# Fitting a nanobody to a heavy-metal-associated domain

How does a binder meet a surface that is both charged and greasy? Our target, a heavy-metal-associated domain-containing protein from Arenibacter, presents arginines, asparagines and an aspartate beside hydrophobic and aromatic side chains. A nanobody must cover the nonpolar parts while leaving the polar groups with partners or with water.

The target sequence: MRSREYGIILKLRRMKARAKLENLNCNADKQIIIRNLSRIMNVRVLEVNIETSTINFLYSTSVVFEEAQRELWRIGFPIKACSISGFEQNHPNKEIRVEMA

The starting nanobody: QVQLVEYGGGSVQAGGYLRLSCVASGSTSSIHLMGWYRQAPGKERELVASINNRGNTMYADSVKGRFTISRDNAKNTVYLQMNSLKPEDTAVYYCAALLLDSDSDFYWGQGTQVTVSS

Predicted starting complex, target first:
């Protein structure tokens, strides 16, 4: 009996956040942000841009996003605005083949 | 390494005010951020307010409009002016500092008790 395929390891569909940060002014700020966010499990910092005061990072779940947000708040760089991508409103889970397969 | 000493805790009636201060000593030129945390019995320690080395401030929602953090650069001291105090503000208040080149850990003071009675 072949059961429905549950064994597809979900390739990590990472969600991407582009966030405008308060207080991001210099290279020392950038280093503090990278060092502290990189310690969070399932967060990957892609870019910290001083000129636009923005960070791009990948994260796995909304709980992990909230952890990153709390850490940014803790170290003094609160999120002012954020846009998120990495899922489709019309095609949820489009990277998962559950049809099972 | 940095040492932090808190002053100014005490007991007041609801509606009253207190001013806390935290004096930093040691390698103070590398401080990026100083702030105040508080912990009530049986609760987790929570951030109250912080101020960075350029004077930018952050506040917990529960204290906005009532508390003001400030810094005296010459004295390596931060202050927390606490107005319109409520019984819910009763806690041990800890000073905290984050250094530019440290790992992610804060340096902590010993704490000062604030008690607000009805």
């Amino acid at each position: 009996m072949r059961s429905r395929e549950y064994g597809i390891i979900l390739k990590l569909r990472r969600m991407k956040a582009r966030a405008k940060l308060e207080n991001l002014n210099c290279n020392a700020d950038k280093q503090i942000i990278i060092r502290n966010l990189s310690r969070i499990m399932n967060v990957r910092v892609l870019e910290v841009n001083i000129e636009t005061s923005t960070i791009n990072f990948l994260y796995s779940t909304s709980v992990v996003f909230e952890e990153a947000q709390r850490e940014l708040w803790r170290i003094g760089f609160p999120i002012k605005a954020c846009s998120i991508s990495g899922f489709e409103q019309n095609h949820p889970n489009k990277e998962i083949r559950v049809e099972m397969a | 390494q940095v040492q932090l000493v808190e002053y100014g805790g005490g007991s007041v009636q609801a509606g009253g005010y207190l001013r806390l201060s935290c004096v930093a000593s040691g390698s103070t030129s590398s401080i990026h951020l100083m702030g105040w945390y508080r912990q009530a019995p049986g609760k987790e320690r929570e951030l109250v307010a912080s101020i960075n080395n350029r004077g930018n401030t952050m506040y917990a929602d529960s204290v906005k409009g009532r508390f003001t953090i400030s810094r005296d650069n010459a004295k390596n001291t931060v202050y927390l002016q606490m107005n319109s105090l409520k019984p819910e503000d009763t806690a041990v208040y800890y000073c905290a500092a984050l250094l530019l080149d440290s790992d992610s850990d804060f340096y902590w003071g010993q704490g000062t008790q604030v008690t607000v009675s009805s």

Numbering runs sequentially along each chain rather than by an antibody scheme. All structures and binding changes here are computed predictions, not observations. Each design is made from, and compared with, the best so far, which we call the baseline.

## CDR3 and the target's arginines

Binder S104 hydrogen-bonds to target R39 and, through its backbone, to R74. Is S104W predicted to bind more tightly or more loosely? Far more loosely, and no reliable complex emerges. Tryptophan lacks serine's hydroxyl and is probably too bulky here.

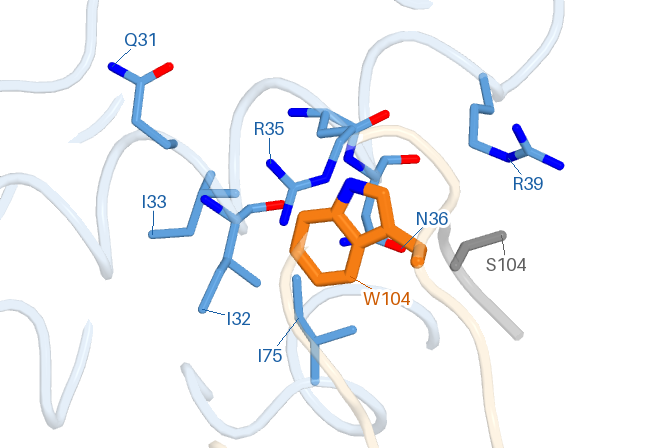
S104W laid onto the earlier pose near target R35, N36 and R39, with the old side chain gray, the new one orange and target residues blue. Here and below, any dashes link polar atoms that lie close in one sampled model; the text goes by what most predictions agree on, which may be fewer bonds.

Binder Y59 in CDR2 grazes target W73, and the backbone of L100 bonds to target R35. Is Y59F/L100V favourable? It is predicted to be neutral, so the baseline stands. Both contacts persist, plausibly because neither needs the atoms removed.

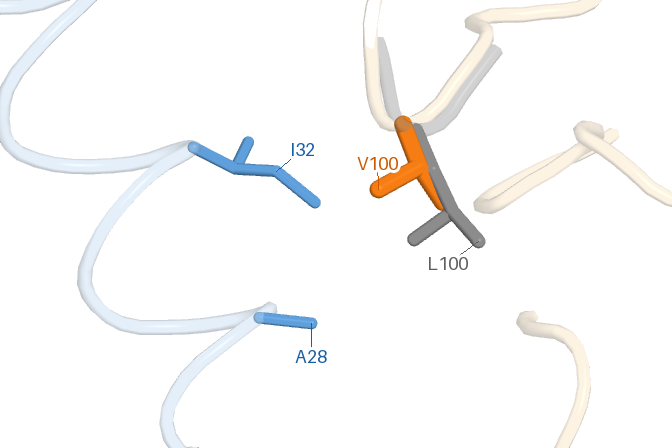
L100V beside target A28 and I32.

Binder L100 makes that bond to R35, while F106 rests against target R74. What does L100A/F106N do to affinity? Predicted affinity increases, and this becomes the baseline. N106 hydrogen-bonds to R74, and A100 only brushes target I32 and R35. Elsewhere, binder D103 settles against R39 and S104 loses both its bonds. A polar partner may suit R74, or a smaller residue 100 may let the loop resettle; we cannot separate the two.

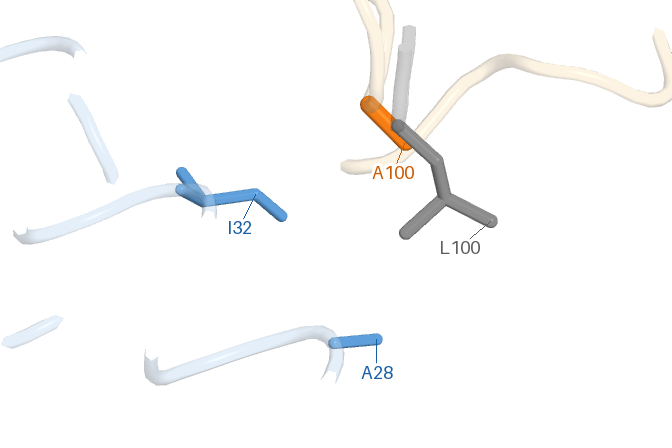
L100A beside target A28 and I32.

Binder A100 now lightly touches target I32 and R35. Is A100P a gain, a loss or neutral? A predicted loss. Proline packs against I32 and its backbone bonds to R35, but D103 loses its packing on R39. The ring may constrain the loop at its neighbours' expense.

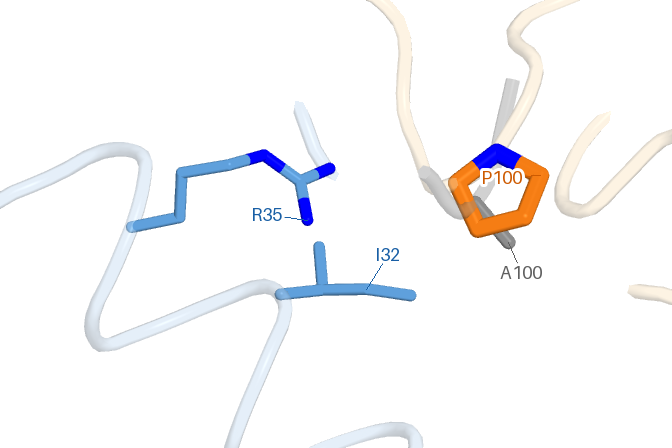
A100P with target I32 and R35.

Binder D103 lies against target R35 and R39, with a backbone bond to R39. Does D103E retain less affinity? No, it is predicted to retain about the same, and we keep aspartate. Glutamate only skims R39, which suggests that aspartate's contacts contribute little overall.

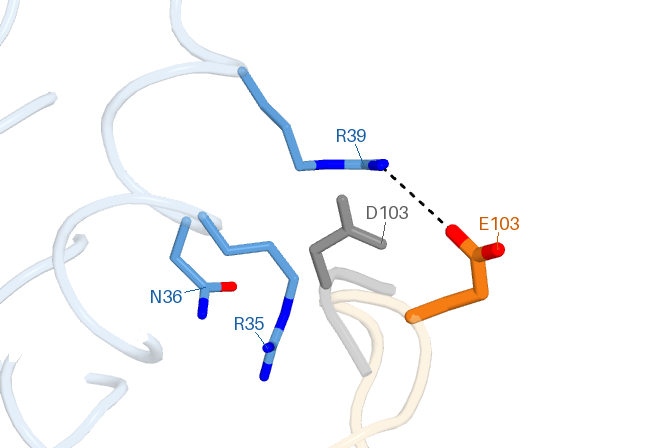
D103E with target R35, N36 and R39.

## The CDR loops along the target's helices and turns

Binder L33 in CDR1 covers target I75 and G76, while S104 now just reaches R74. Which way does affinity move with L33A/S104V? Sharply downward in the prediction, with no dependable pose. Trimming leucine could uncover a hydrophobic patch, though valine may share the blame.

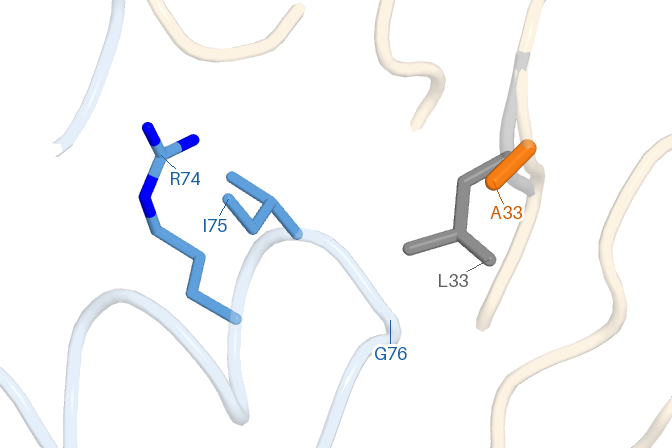
L33A laid onto the earlier pose by target R74, I75 and G76.

Binder R54 in CDR2 forms a salt bridge with target D29 and bonds to the backbone of N23; D103 sits against R35 and R39. Is R54D/D103S a tighter or a looser binder? Far looser, by prediction, and the model cannot place it confidently. An acid facing D29 would turn attraction into repulsion, a likely cause that this pair does not isolate.

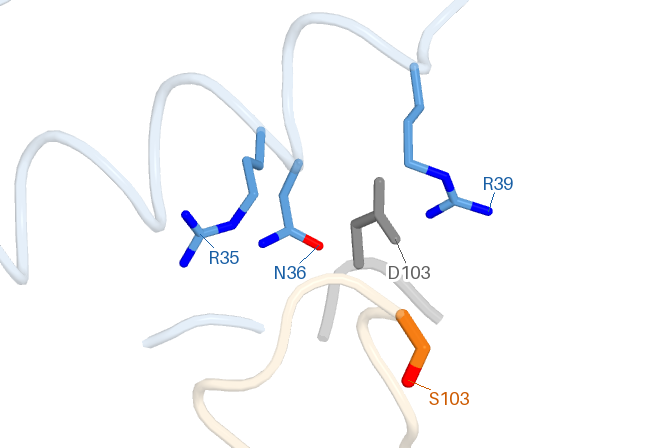
D103S laid onto the earlier pose by target R35, N36 and R39.

Binder S104 has only its glancing contact with target R74. Is S104Q a favourable swap? It is predicted to be neither helpful nor harmful, and serine stays. Glutamine merely brushes R39 and R74. A flexible polar chain can presumably turn toward water where tryptophan's rigid rings cannot fit.

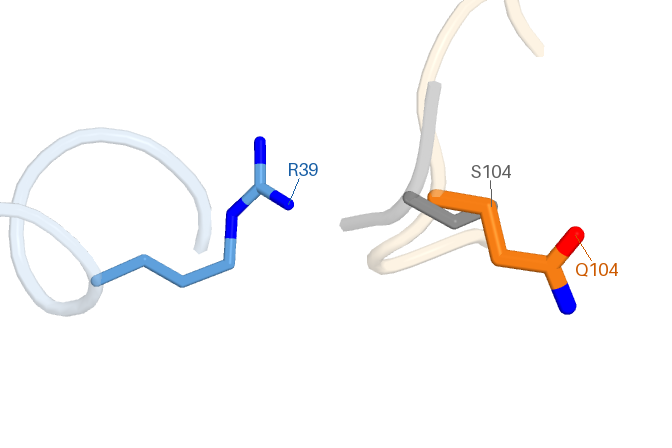
S104Q beside target R39.

Binder H32 nestles against target I32 and F77 and bonds to the backbone of I75, while M58 spans W73, G76 and P78. How does H32Y/M58A affect affinity? Predicted affinity falls steeply, leaving no trustworthy pose. Tyrosine may be too long to reproduce histidine's bond, but the shortened residue 58 could also matter.

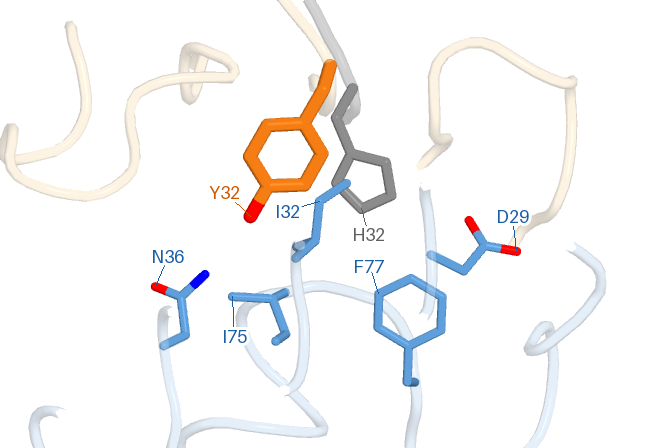
H32Y among target D29, I32, N36, I75 and F77.

Binder R54 holds target D29 and the N23 backbone. Would you call R54Y a gain, a loss or neutral? The model calls it a loss. Tyrosine makes only faint contact with N25, C26 and D29. With both polar links gone, we can infer that this corner prefers a positively charged hydrogen-bond donor.

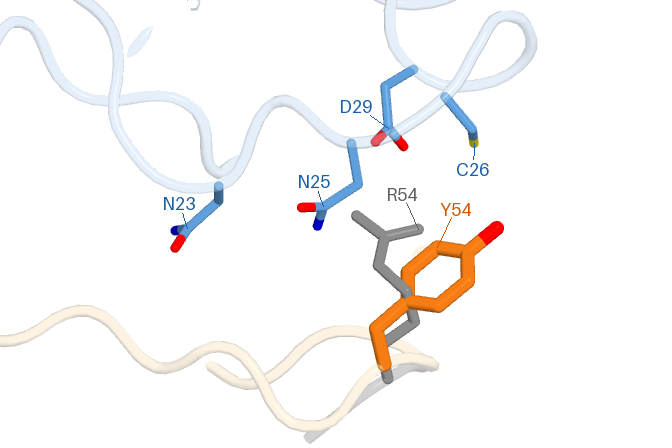
R54Y with target N23, N25, C26 and D29.

Binder L33 covers target I75 and G76, and N56 leans on target N23. Does L33A/N56T keep less affinity than the baseline? Yes, far less is predicted, and no convincing complex forms. Two designs containing L33A have now behaved alike with different partners, which casts suspicion on losing the leucine.

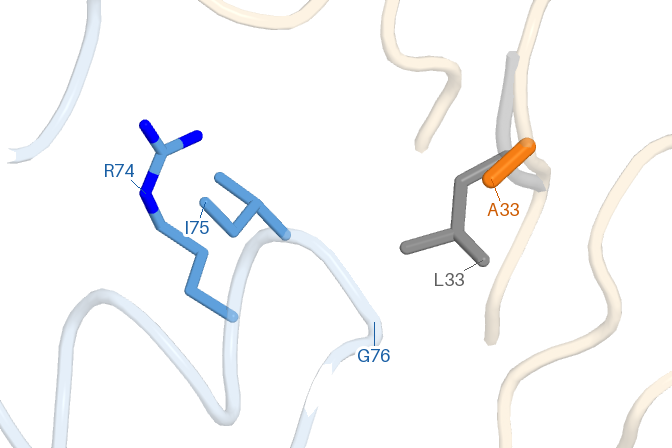
L33A laid onto the earlier pose next to target R74, I75 and G76.

Take binder L33 again, on target I75 and G76, with S102, which grazes target N36. Where does L33R/S102L send affinity? Far downward, the model predicts, without a settled pose. Arginine would bring charge onto a nonpolar patch near target R74, although the effect of L102 is unknown.

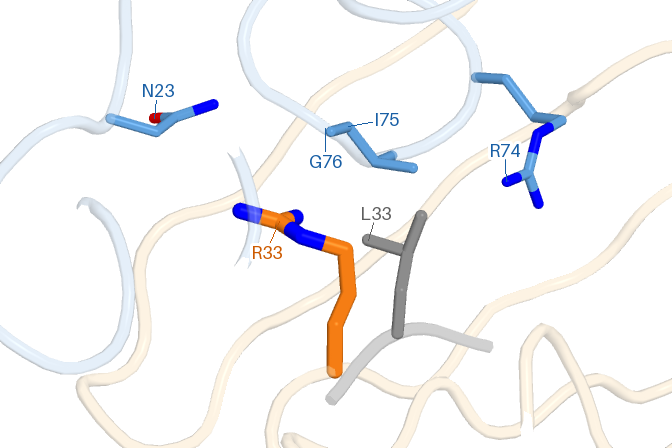
L33R with target N23, R74, I75 and G76.

Binder H32 touches target I32 and F77 and bonds to the I75 backbone. Is H32I tighter or looser? It is predicted to be looser. The isoleucine still meets target I32 but loses F77 and the hydrogen bond, and binder D103 no longer packs on R39. Hydrophobicity alone apparently cannot replace a ring that both packs and bonds.

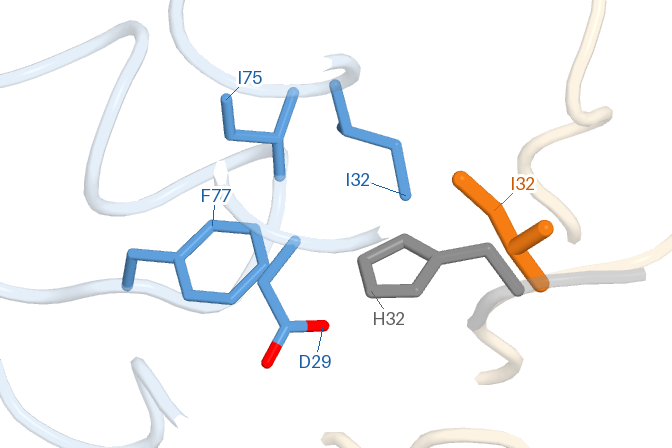
H32I among target D29, I32, I75 and F77.

## CDR3, CDR1 and the surface around W73

Binder D103 packs against target R35 and R39 and bonds to R39 through its backbone. Is D103G favourable? Yes, it is predicted to be, and it becomes the baseline. Glycine hardly touches R35 and N36, but binder S104 recovers its backbone bond to R74. Glycine's flexibility may let the loop sit better, which would explain why removing an acid beside two arginines helps while lengthening it does not.

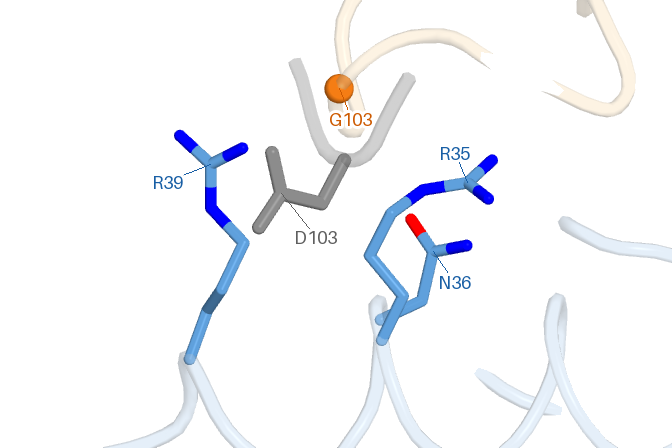
D103G with target R35, N36 and R39.

Binder H32 and L33 together cover target I32, I75, G76 and F77. What is the effect of H32N/L33A? A large drop in predicted affinity, with no credible pose. Both side chains shrink, probably stripping away much of the packing, so we cannot judge asparagine separately.

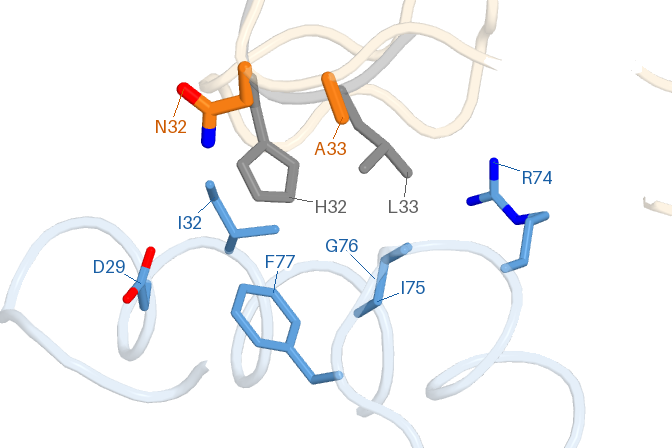
H32N/L33A laid onto the earlier pose by target I32, I75, G76 and F77.

Binder M58 spans target W73, G76 and P78, and Y59 grazes W73. Is M58A/Y59F a gain, a loss or neutral? A predicted gain, and the new baseline. A58 still packs on W73 and P78, while F59 remains peripheral. Binder T57 gains a backbone bond to target N23, as R54 loses its bond to N23 and N106 its bond to R74.

The smaller residue may let CDR2 shift into a better fit. Y59F looked neutral in its earlier pairing, which points toward M58A without proving it. The result also makes H32Y the likelier culprit in H32Y/M58A.

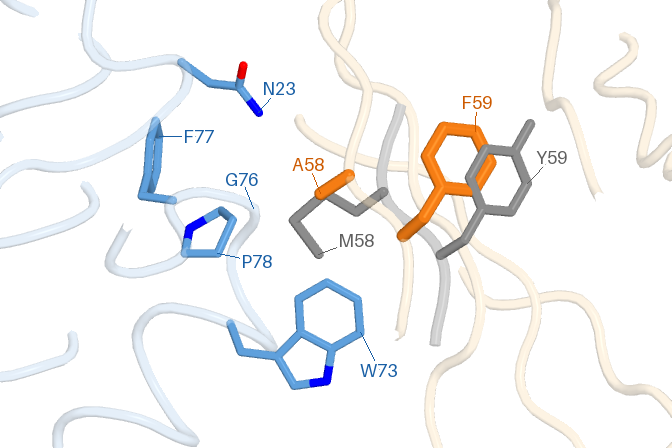
M58A/Y59F with target N23, W73, G76, F77 and P78.

Binder H32 packs on target I32 and F77 and bonds to the I75 backbone, while the backbone of A100 now bonds to R35. Does H32F/A100L retain less affinity? Yes, less is predicted. F32 keeps the packing and L100 the R35 bond; binder L47 gains contact with R74, and S104 packs against and bonds to R39. Yet the I75 bond is gone. That is a plausible cause, consistent with H32I, though the restored leucine may contribute.

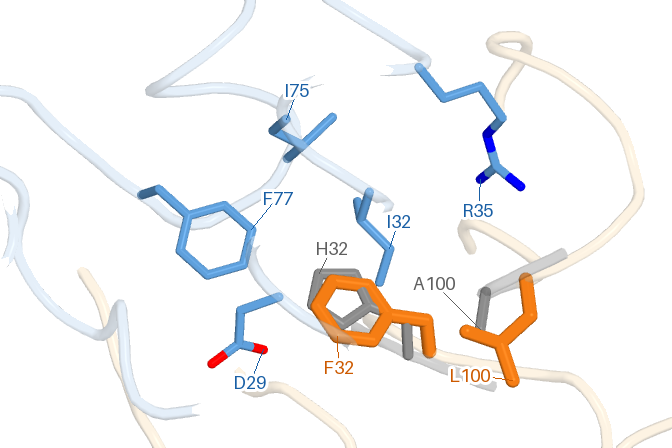
H32F/A100L with target D29, I32, R35, I75 and F77.

## The whole interface

The best design carries M58A/Y59F/L100A/D103G/F106N. It is predicted to bind far better than the start, with a confidently modelled interface.

Its sequence: QVQLVEYGGGSVQAGGYLRLSCVASGSTSSIHLMGWYRQAPGKERELVASINNRGNTAFADSVKGRFTISRDNAKNTVYLQMNSLKPEDTAVYYCAALLADSGSDNYWGQGTQVTVSS

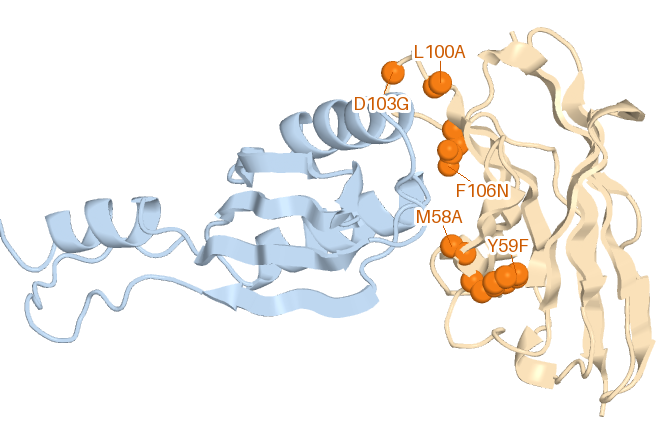
The final complex, with the target pale blue, the binder pale orange and side chains that differ from the start shown as orange spheres.

So what does this target want? The predictions favor a hydrophobic centre with well-placed polar anchors. Binder H32 supplies a ring for target I32 and F77 and a hydrogen bond to the I75 backbone. Binder L33 and L98 cover I75, though L33 was only changed in pairs and L98 never. Binder R54 supplies positive charge for target D29 and a bond to N25, while N56 and T57 meet N23. Target W73 takes nonpolar contacts from binder L47, A58 and A60.

Facing the target's arginines, the predictions favor small CDR3 residues: alanine at 100, glycine at 103 and serine at 104, with the backbones of 100 and 104 bonding to R35 and R74. Asparagine at 106 accompanies a predicted gain, but its bond does not persist. The swaps to avoid are those that replace H32, shrink or charge L33, remove the positive charge at 54, or put proline at 100 or tryptophan at 104.